Engineer: The target is a NUDIX hydrolase domain-like protein from Mucorales, possibly a single domain of it: EYGLTAREGRANNTVDENGIRQVAGCLPIDPINHRFLLITSTSDKNVWVIPKGGWEQDETVRQAAMRETWEEAGVKGPLTRHIGTFVEKAREGGIRAHHWIYEMEIREVAQRFPEEHKRERRW

The starting nanobody, numbered sequentially like the target, is: QVQLVESGGGLVQSGDSLRLSCTASGRTISTMVMGWYRQAPGKRRELVADININGNTWYADSVKGRFTISRDNTKDTVYLQMNSLKPEDTAVYYCNAESPRYRADYWGKGTQVTVSS

In silico complex, binder last:
């Protein structure tokens, strides 16, 4: 069961064998209306992104994807597939993170959620 | 590179148990995240159980308390023990492996589980 408080910090985040941070997230879809949900970036409110965040060591990657989607977008539902694992490059070169992105079928859209004051939601 | 073969499906009655197995070849599963999805007729595929490299598990609410995922890295096999089966558990069950090292996932061909009332 998910609460209304986001989990803490990057100290417990999973890294791979090369020390590269692992990020998990979802593309939440409404299959009835053929649309998907995006949220505003906390760094730029004009930028719309998928919900995602660090994969913490006490959870599975798919569990992390669902948790971050709840925290940032206030939606729940089953994962239906792995869309892909993508590379985020650092400004200086090299790899900053790997992003594990899953498709989630939205079953519930909450009115209250952990990051509701930081995020707007848009279809 | 990695082949996954499921077994253990079948036709059972409500309340029965089944144990699904998924055996990998090509690479060891010790560095992989393993999971079970299911797809009922006319529905989208959904994740039902997940097990991390370190053994941490997750279950969908619809199966929590009834299904148990486990792994045996020495046999490159993951299991799904399904107890107290219900007709709504009827689906093709797919084994999935995800490799952080290769940024790829692998799927089995599926095994049918049918639960009659």
């Amino acid at each position: 069961e998910y609460g209304l408080t986001a989990r803490e910090g990057r100290a417990n985040n999973t890294v791979d064998e090369n020390g590269i941070r692992q990020v998990a997230g979802c593309l939440p879809i409404d299959p009835i209306n053929h649309r998907f949900l995006l949220i505003t970036s906390t760094s730029d409110k004009n930028v719309w992104v998928i919900p995602k965040g660090g994969w913490e060591q006490d959870e599975t990657v798919r569990q992390a994807a669902m948790r971050e989607t709840w925290e940032e977008a206030g939606v729940k539902g089953p994962l239906t597939r792995h869309i892909g694992t993508f590379v985020e490059k650092a400004r200086e070169g090299g790899i900053r993170a790997h992003h594990w992105i899953y498709e989630m079928e939205i079953r519930e859209v909450a009115q209250r959620f952990p990051e509701e004051h930081k995020r707007e939601r848009r279809w | 590179q990695v082949q996954l073969v499921e077994s253990g499906g079948g036709l059972v009655q409500s309340g029965d148990s089944l144990r699904l197995s998924c055996t990998a070849s090509g690479r060891t599963i010790s560095t992989m995240v393993m999971g079970w999805y299911r797809q009922a007729p006319g529905k989208r595929r959904e994740l039902v159980a997940d097990i991390n490299i370190n053994g941490n598990t997750w279950y969908a609410d619809s199966v929590k308390g009834r299904f148990t995922i486990s792994r045996d890295n020495t046999k490159d096999t993951v299991y799904l023990q399904m107890n107290s089966l219900k007709p709504e558990d009827t689906a093709v069950y797919y084994c999935n492996a995800e490799s952080p090292r290769y940024r790829a996932d692998y799927w089995g061909k599926g095994t049918q589980v049918t639960v009659s009332s």

Analyst: Every structure and outcome here comes from computation, with nothing measured in a lab.

Engineer: The binder's D50, in CDR2, lies against target T60 and R62, hydrogen bonding to the threonine and forming a salt bridge with the arginine. Might the D50Q variant be expected to bind more poorly?

Analyst: Yes, far poorer binding is expected, and the variant has no reliable placement on the target. Glutamine is longer and neutral, so it probably gives up both the fit and the charge pairing. The starting design remains the parent.

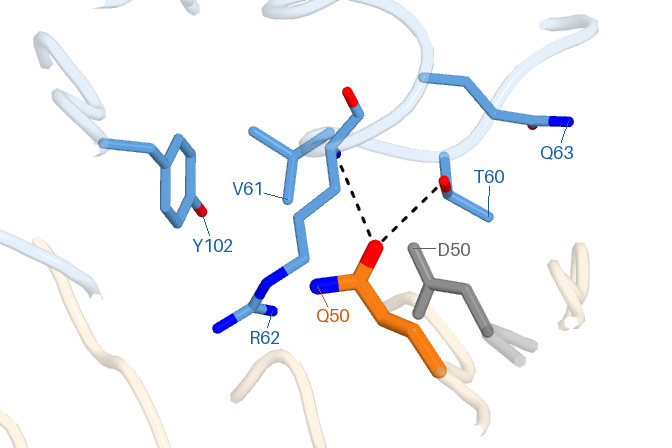
D50Q near target T60 and R62, with the old side chain gray, the new one orange and target residues blue. In every panel, a dashed line is a polar contact in that particular model; the text follows the consensus of the predictions, so the two can differ.

Engineer: N52 in CDR2 hydrogen bonds to the backbone of target E59 and touches T60, while P100 in CDR3 rests on target W100. Will N52F with P100V let the binder engage more strongly?

Analyst: No, much less strongly by prediction, and the pose is uncertain. A phenylalanine side chain cannot make that hydrogen bond, which may matter, but the two mutations can't be judged separately.

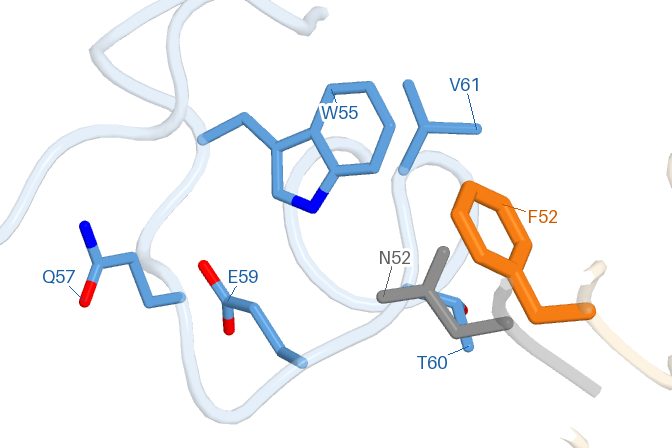
N52F beside target W55, Q57, E59 and T60.

Engineer: In CDR3, S99 only grazes target W100, and D105 sits against target H82. Which direction does predicted binding move with S99Y plus D105N?

Analyst: Downward. No dependable pose emerges, so contacts can't tell us whether the added bulk, the lost charge or both are responsible.

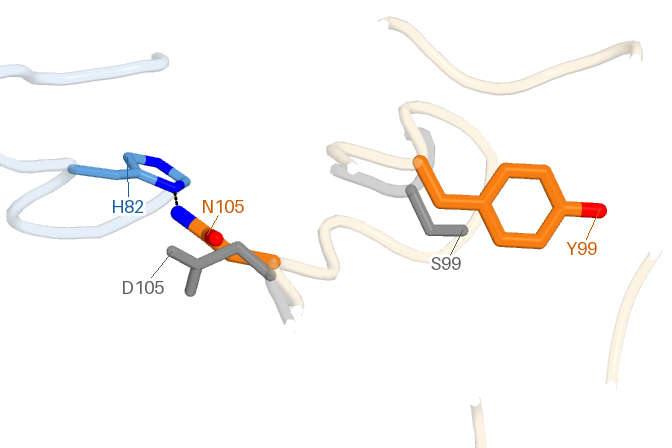
D105N and S99Y, shown with target H82.

Engineer: Back to D50 and its bonds to target T60 and R62. Would D50K be a step backward?

Analyst: Yes, predicted binding worsens sharply, with no trustworthy pose. Lysine would bring a positive charge toward R62, likely turning attraction into repulsion.

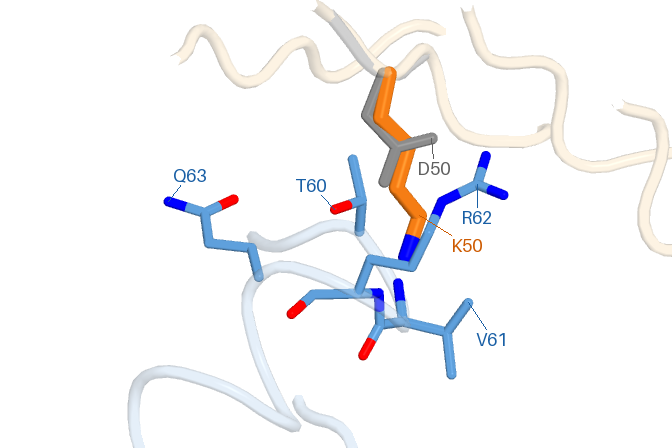
D50K laid onto the parent's pose, near target T60 and R62.

Engineer: D50N keeps the shape of the aspartate that pairs with target R62, but removes its charge. Might this variant be expected to bind more poorly?

Analyst: Yes, far more poorly, and its position on the target is unresolved. Since asparagine is nearly the same size and can still hydrogen bond, this is good evidence that the charge itself matters.

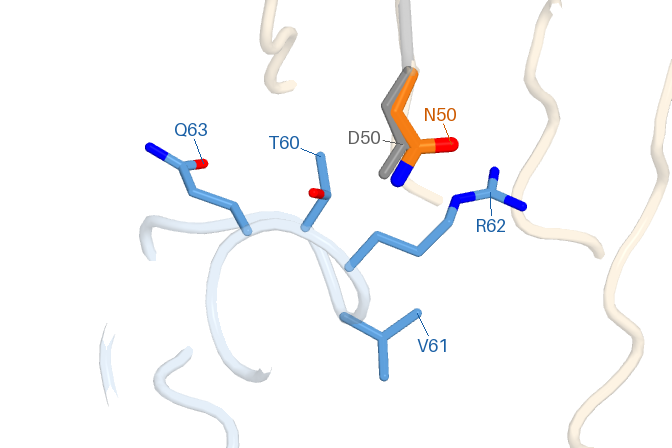
D50N superimposed on the parent's pose, with target T60 to Q63.

Engineer: W58 in CDR2 lies against Q63 and M66 on a target helix. Will W58Y let the binder engage more strongly?

Analyst: No, the prediction is much weaker binding, without a settled pose. Being aromatic is apparently not enough. Tryptophan's broader double ring may cover the methionine and glutamine in a way tyrosine cannot.

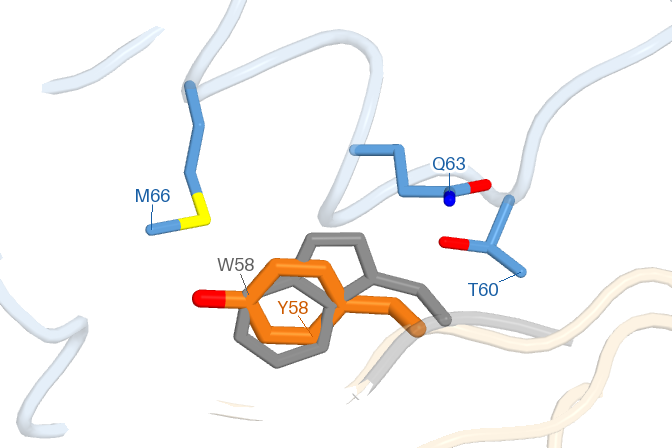
W58Y beside target T60, Q63 and M66.

Engineer: D50Y puts a ring where the aspartate meets target T60 and R62. Which direction does predicted binding move?

Analyst: Steeply downward, and no convincing complex forms. Aromatic rings can stack against arginine, but here that seems no substitute for a compact negative charge.

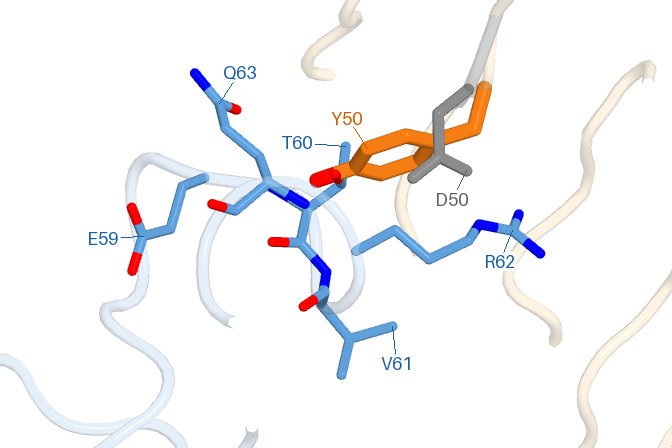
D50Y placed on the parent's pose, next to target E59 to Q63.

Engineer: Now N52R alone, replacing the asparagine that touches target T60 and bonds to the E59 backbone. Would that be a step backward?

Analyst: Yes, binding is predicted to worsen, and the pose is in doubt. The neighboring target loop is acidic, yet a positive charge doesn't help. A short amide may simply suit a close backbone contact better than a long arginine.

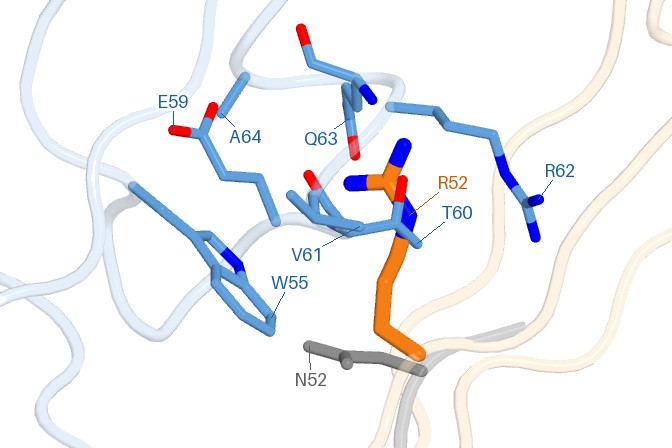
N52R overlaid on the parent's pose, near target W55, E59 and T60.

Engineer: D50E with N52K changes both the partner of target R62 and the residue bonded to the target's E59 backbone. Might this variant be expected to bind more poorly?

Analyst: Yes, much poorer binding is expected, with no reliable pose. Glutamate keeps the charge but reaches farther, and lysine loses the amide. Either could be the problem, so this doesn't show whether position 50 tolerates glutamate.

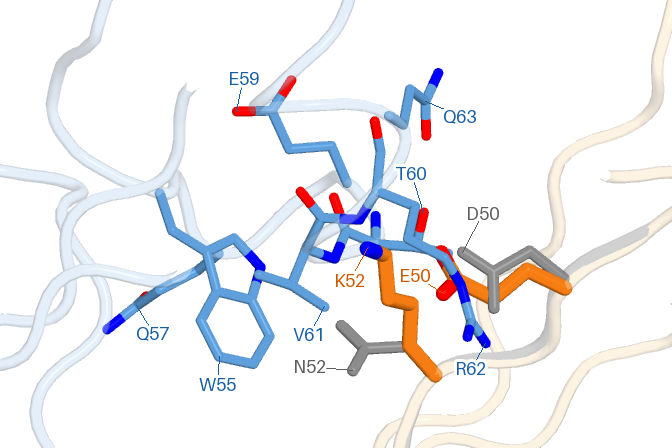
N52K and D50E laid onto the parent's pose, near target E59, T60 and R62.

Engineer: R101 in CDR3 forms a salt bridge with target E17. Will R101H let the binder engage more strongly?

Analyst: No, about as strongly in the prediction. Histidine hardly reaches E17, which suggests the salt bridge contributes little. The starting design is still the parent.

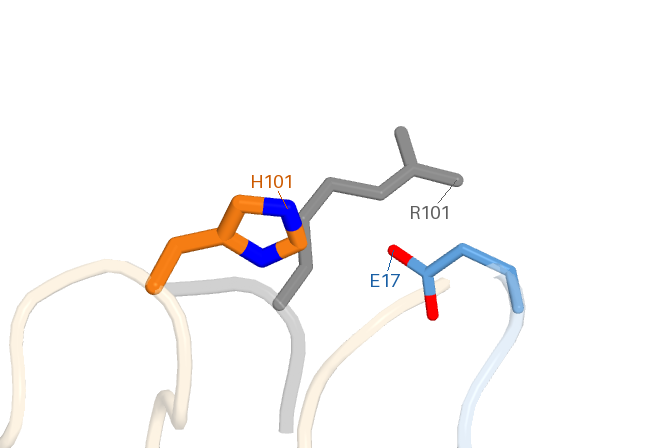
R101H and target E17.

Engineer: I51 in CDR2 just brushes target T60, and the binder's P100 rests on target W100. Which direction does predicted binding move with I51V plus P100I?

Analyst: Upward, so this variant becomes the parent. V51 has no consistent target contact, while I100 lies against both H98 and W100 of the target. Wider nonpolar contact or a loop freed from proline could explain the gain, though V51 might contribute indirectly.

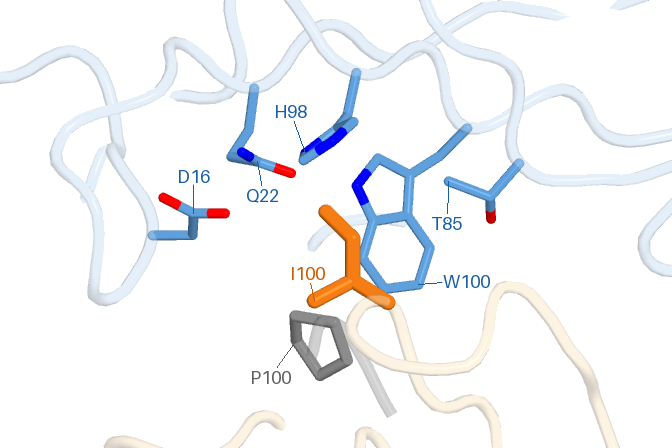
P100I with target D16, Q22, T85, H98 and W100.

Engineer: The binder's E98, in CDR3, has a salt bridge to target R62, touches H82 and Y102, and hydrogen bonds to that tyrosine. Would E98V be a step backward?

Analyst: No, it is a predicted step forward, and E98V joins the parent. Valine gives up those interactions and settles against target V61 and W100. Binder V33 shifts from V61 to target W55 and T60, and binder Y37 now meets R62. Binder I100 leaves W100, and binder N56 loses a hydrogen bond to the target's Q57 backbone. A small hydrophobic residue probably suits this nonpolar patch better than a charge, especially with D50 still there to pair with R62.

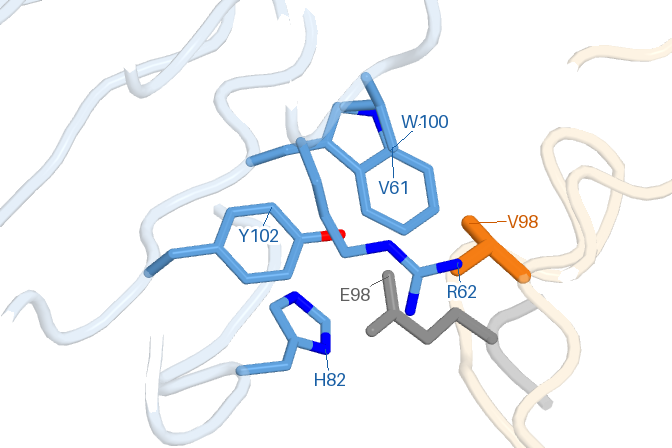
E98V among target V61, R62, H82, W100 and Y102.

Engineer: In this parent, D50 still bonds to target T60 and R62, and D105 touches and hydrogen bonds to target H82. Might the variant with D50N and D105G be expected to bind more poorly?

Analyst: Yes, far more poorly, and it can't be placed with confidence. D50N alone was very damaging in the starting design and could account for this, so we learn little about D105G.

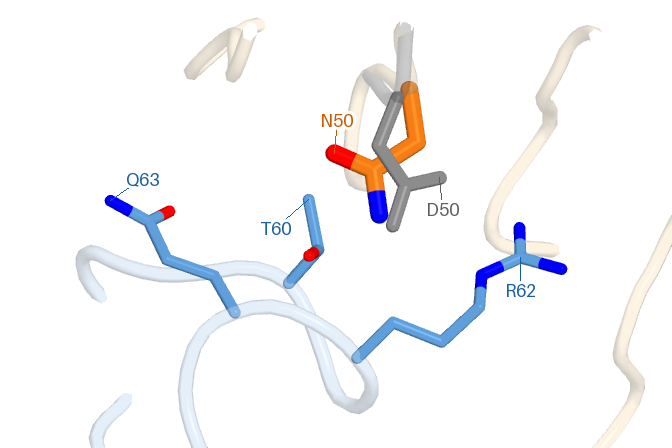
D50N superimposed on the parent's pose, beside target T60, R62 and Q63.

Engineer: D105E lengthens the acid that bonds to target H82. Will it let the binder engage more strongly?

Analyst: No, predicted binding is about the same, and the parent keeps D105. Glutamate stays against H82, trading that hydrogen bond for a salt bridge to target R62 and a hydrogen bond and contact with Y102, much as E98 once had. Binder E46 loses touch with target P78. The gains and losses may simply cancel.

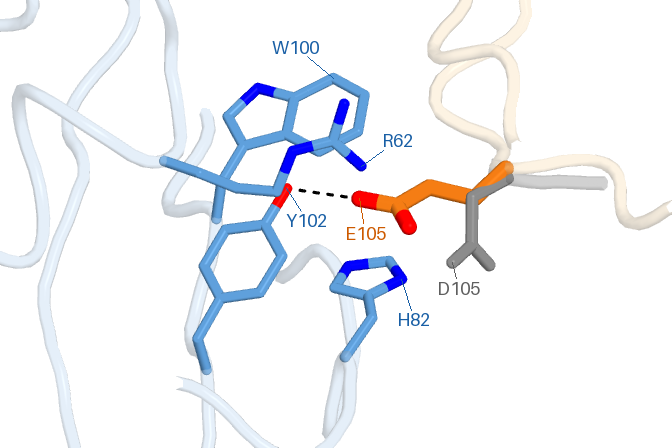
D105E with target R62, H82, W100 and Y102.

Engineer: R101 lies against target E17 and still forms its salt bridge. Which direction does predicted binding move with R101P?

Analyst: Downward. Proline makes only glancing contact with E17, but so did histidine, at no apparent cost in the starting design. I would therefore suspect proline's constraint on the CDR3 backbone more than the missing salt bridge.

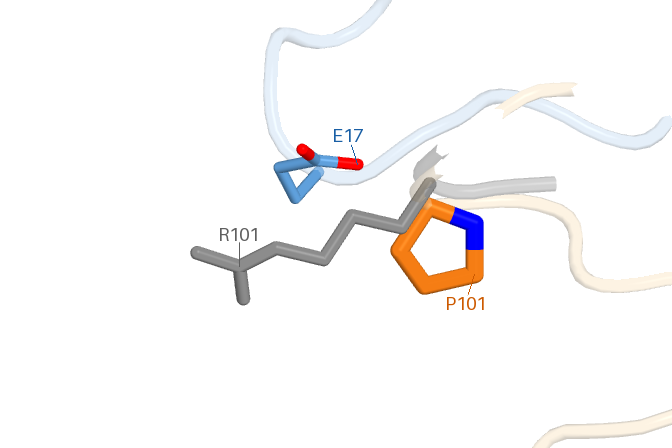
R101P and target E17.

Engineer: The binder's G35, at the end of CDR1, has only faint contact with target R62. Would G35R be a step backward?

Analyst: Yes, a large one in the prediction, with no credible pose. Glycine probably leaves room for R62, whereas arginine would crowd it and bring a like charge.

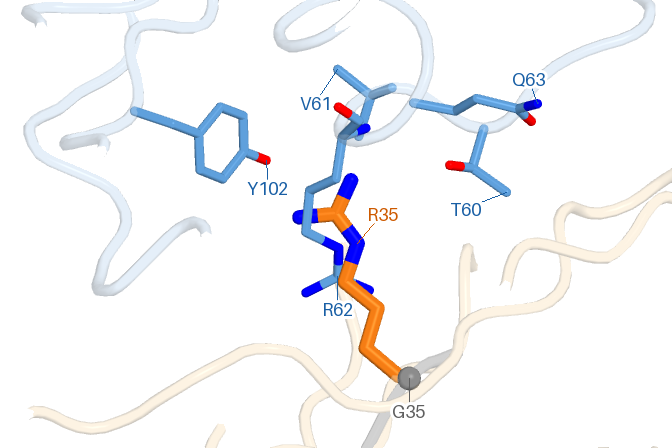
G35R laid onto the parent's pose, near target R62 and Y102.

Engineer: The binder's I100 now lies against target D16, Q22 and W55. Might the I100T variant be expected to bind more poorly?

Analyst: No, it should bind better, and it becomes the parent. Threonine keeps W55 and reaches target W100, leaving D16 and Q22, while binder N54 loses its hydrogen bond to the target's Q57 backbone. A smaller branched side chain may fit better by the two tryptophans and avoid pressing a greasy group against polar residues.

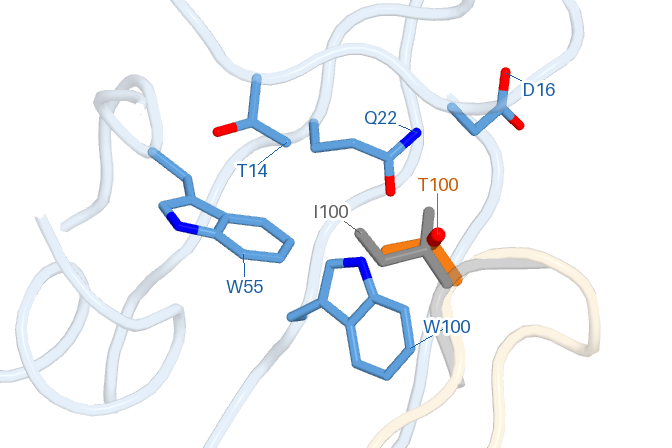
I100T among target T14, D16, Q22, W55 and W100.

Engineer: V51 skims target T60. N52 now hydrogen bonds to the target's Q57 backbone and touches E59 and T60. Will V51E with N52D let the binder engage more strongly?

Analyst: No, less strongly by prediction. E51 finds no stable contact, and D52 retains only T60. Binder N56 takes over the Q57 bond and the E59 contact, but binder V33 loses W55 and T60, and Y37 loses R62. Added negative charge likely sits badly beside an acidic loop, though neither mutation is isolated.

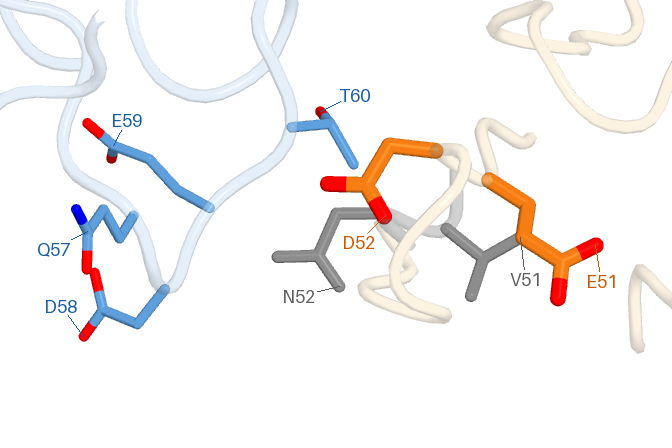
N52D and V51E beside target Q57, D58, E59 and T60.

Engineer: V51I restores the original residue near target T60, and D105G removes the side chain resting on target H82. Which direction does predicted binding move?

Analyst: Far downward. I51 still only skims T60, and G105 has no lasting target contact. Binder R44 loses its salt bridge to target E105, while binder N56 gains a hydrogen bond to the target's D58 backbone. Losing the H82 contact and loosening CDR3 is a plausible cause, but the reversal at 51 may share the blame.

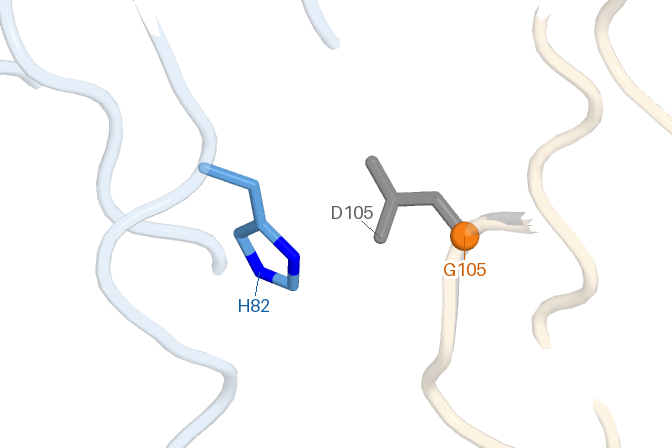
D105G and target H82.

Engineer: Which design comes out best overall?

Analyst: The parent carrying I51V, E98V and P100T relative to the start. It has a confidently modelled interface and is predicted to bind far better than the starting design: QVQLVESGGGLVQSGDSLRLSCTASGRTISTMVMGWYRQAPGKRRELVADVNINGNTWYADSVKGRFTISRDNTKDTVYLQMNSLKPEDTAVYYCNAVSTRYRADYWGKGTQVTVSS

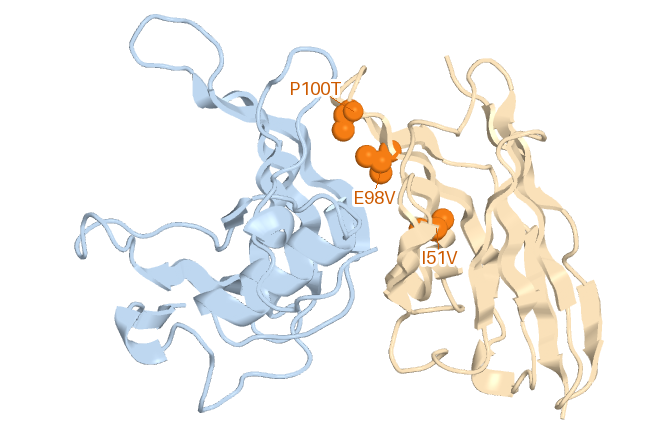
The final complex, with the target pale blue, the binder pale orange and side chains that differ from the start as orange spheres.

Engineer: So what does this target want from a binder?

Analyst: The predictions favor an interface built around target R62. Binder D50 supplies a compact negative charge for it, with Y37, L47 and N96 also in contact and G35 apparently leaving space. They favor tryptophan at binder 58 over target Q63 and M66, and asparagine at 52 against the backbone of the acidic loop.

In CDR3, they favor small branched side chains: valine at 98 against target V61 and W100, and threonine at 100 against target W55 and W100. Either acid serves at binder 105 beside target H82, while the salt bridge from binder 101 looks dispensable.

They disfavor neutralizing or reversing the charge at 50, arginine at 35 or 52, tyrosine at 58 and proline at 101. Glycine at 105 and acids at 51 and 52 also look risky, though those appear only in combinations.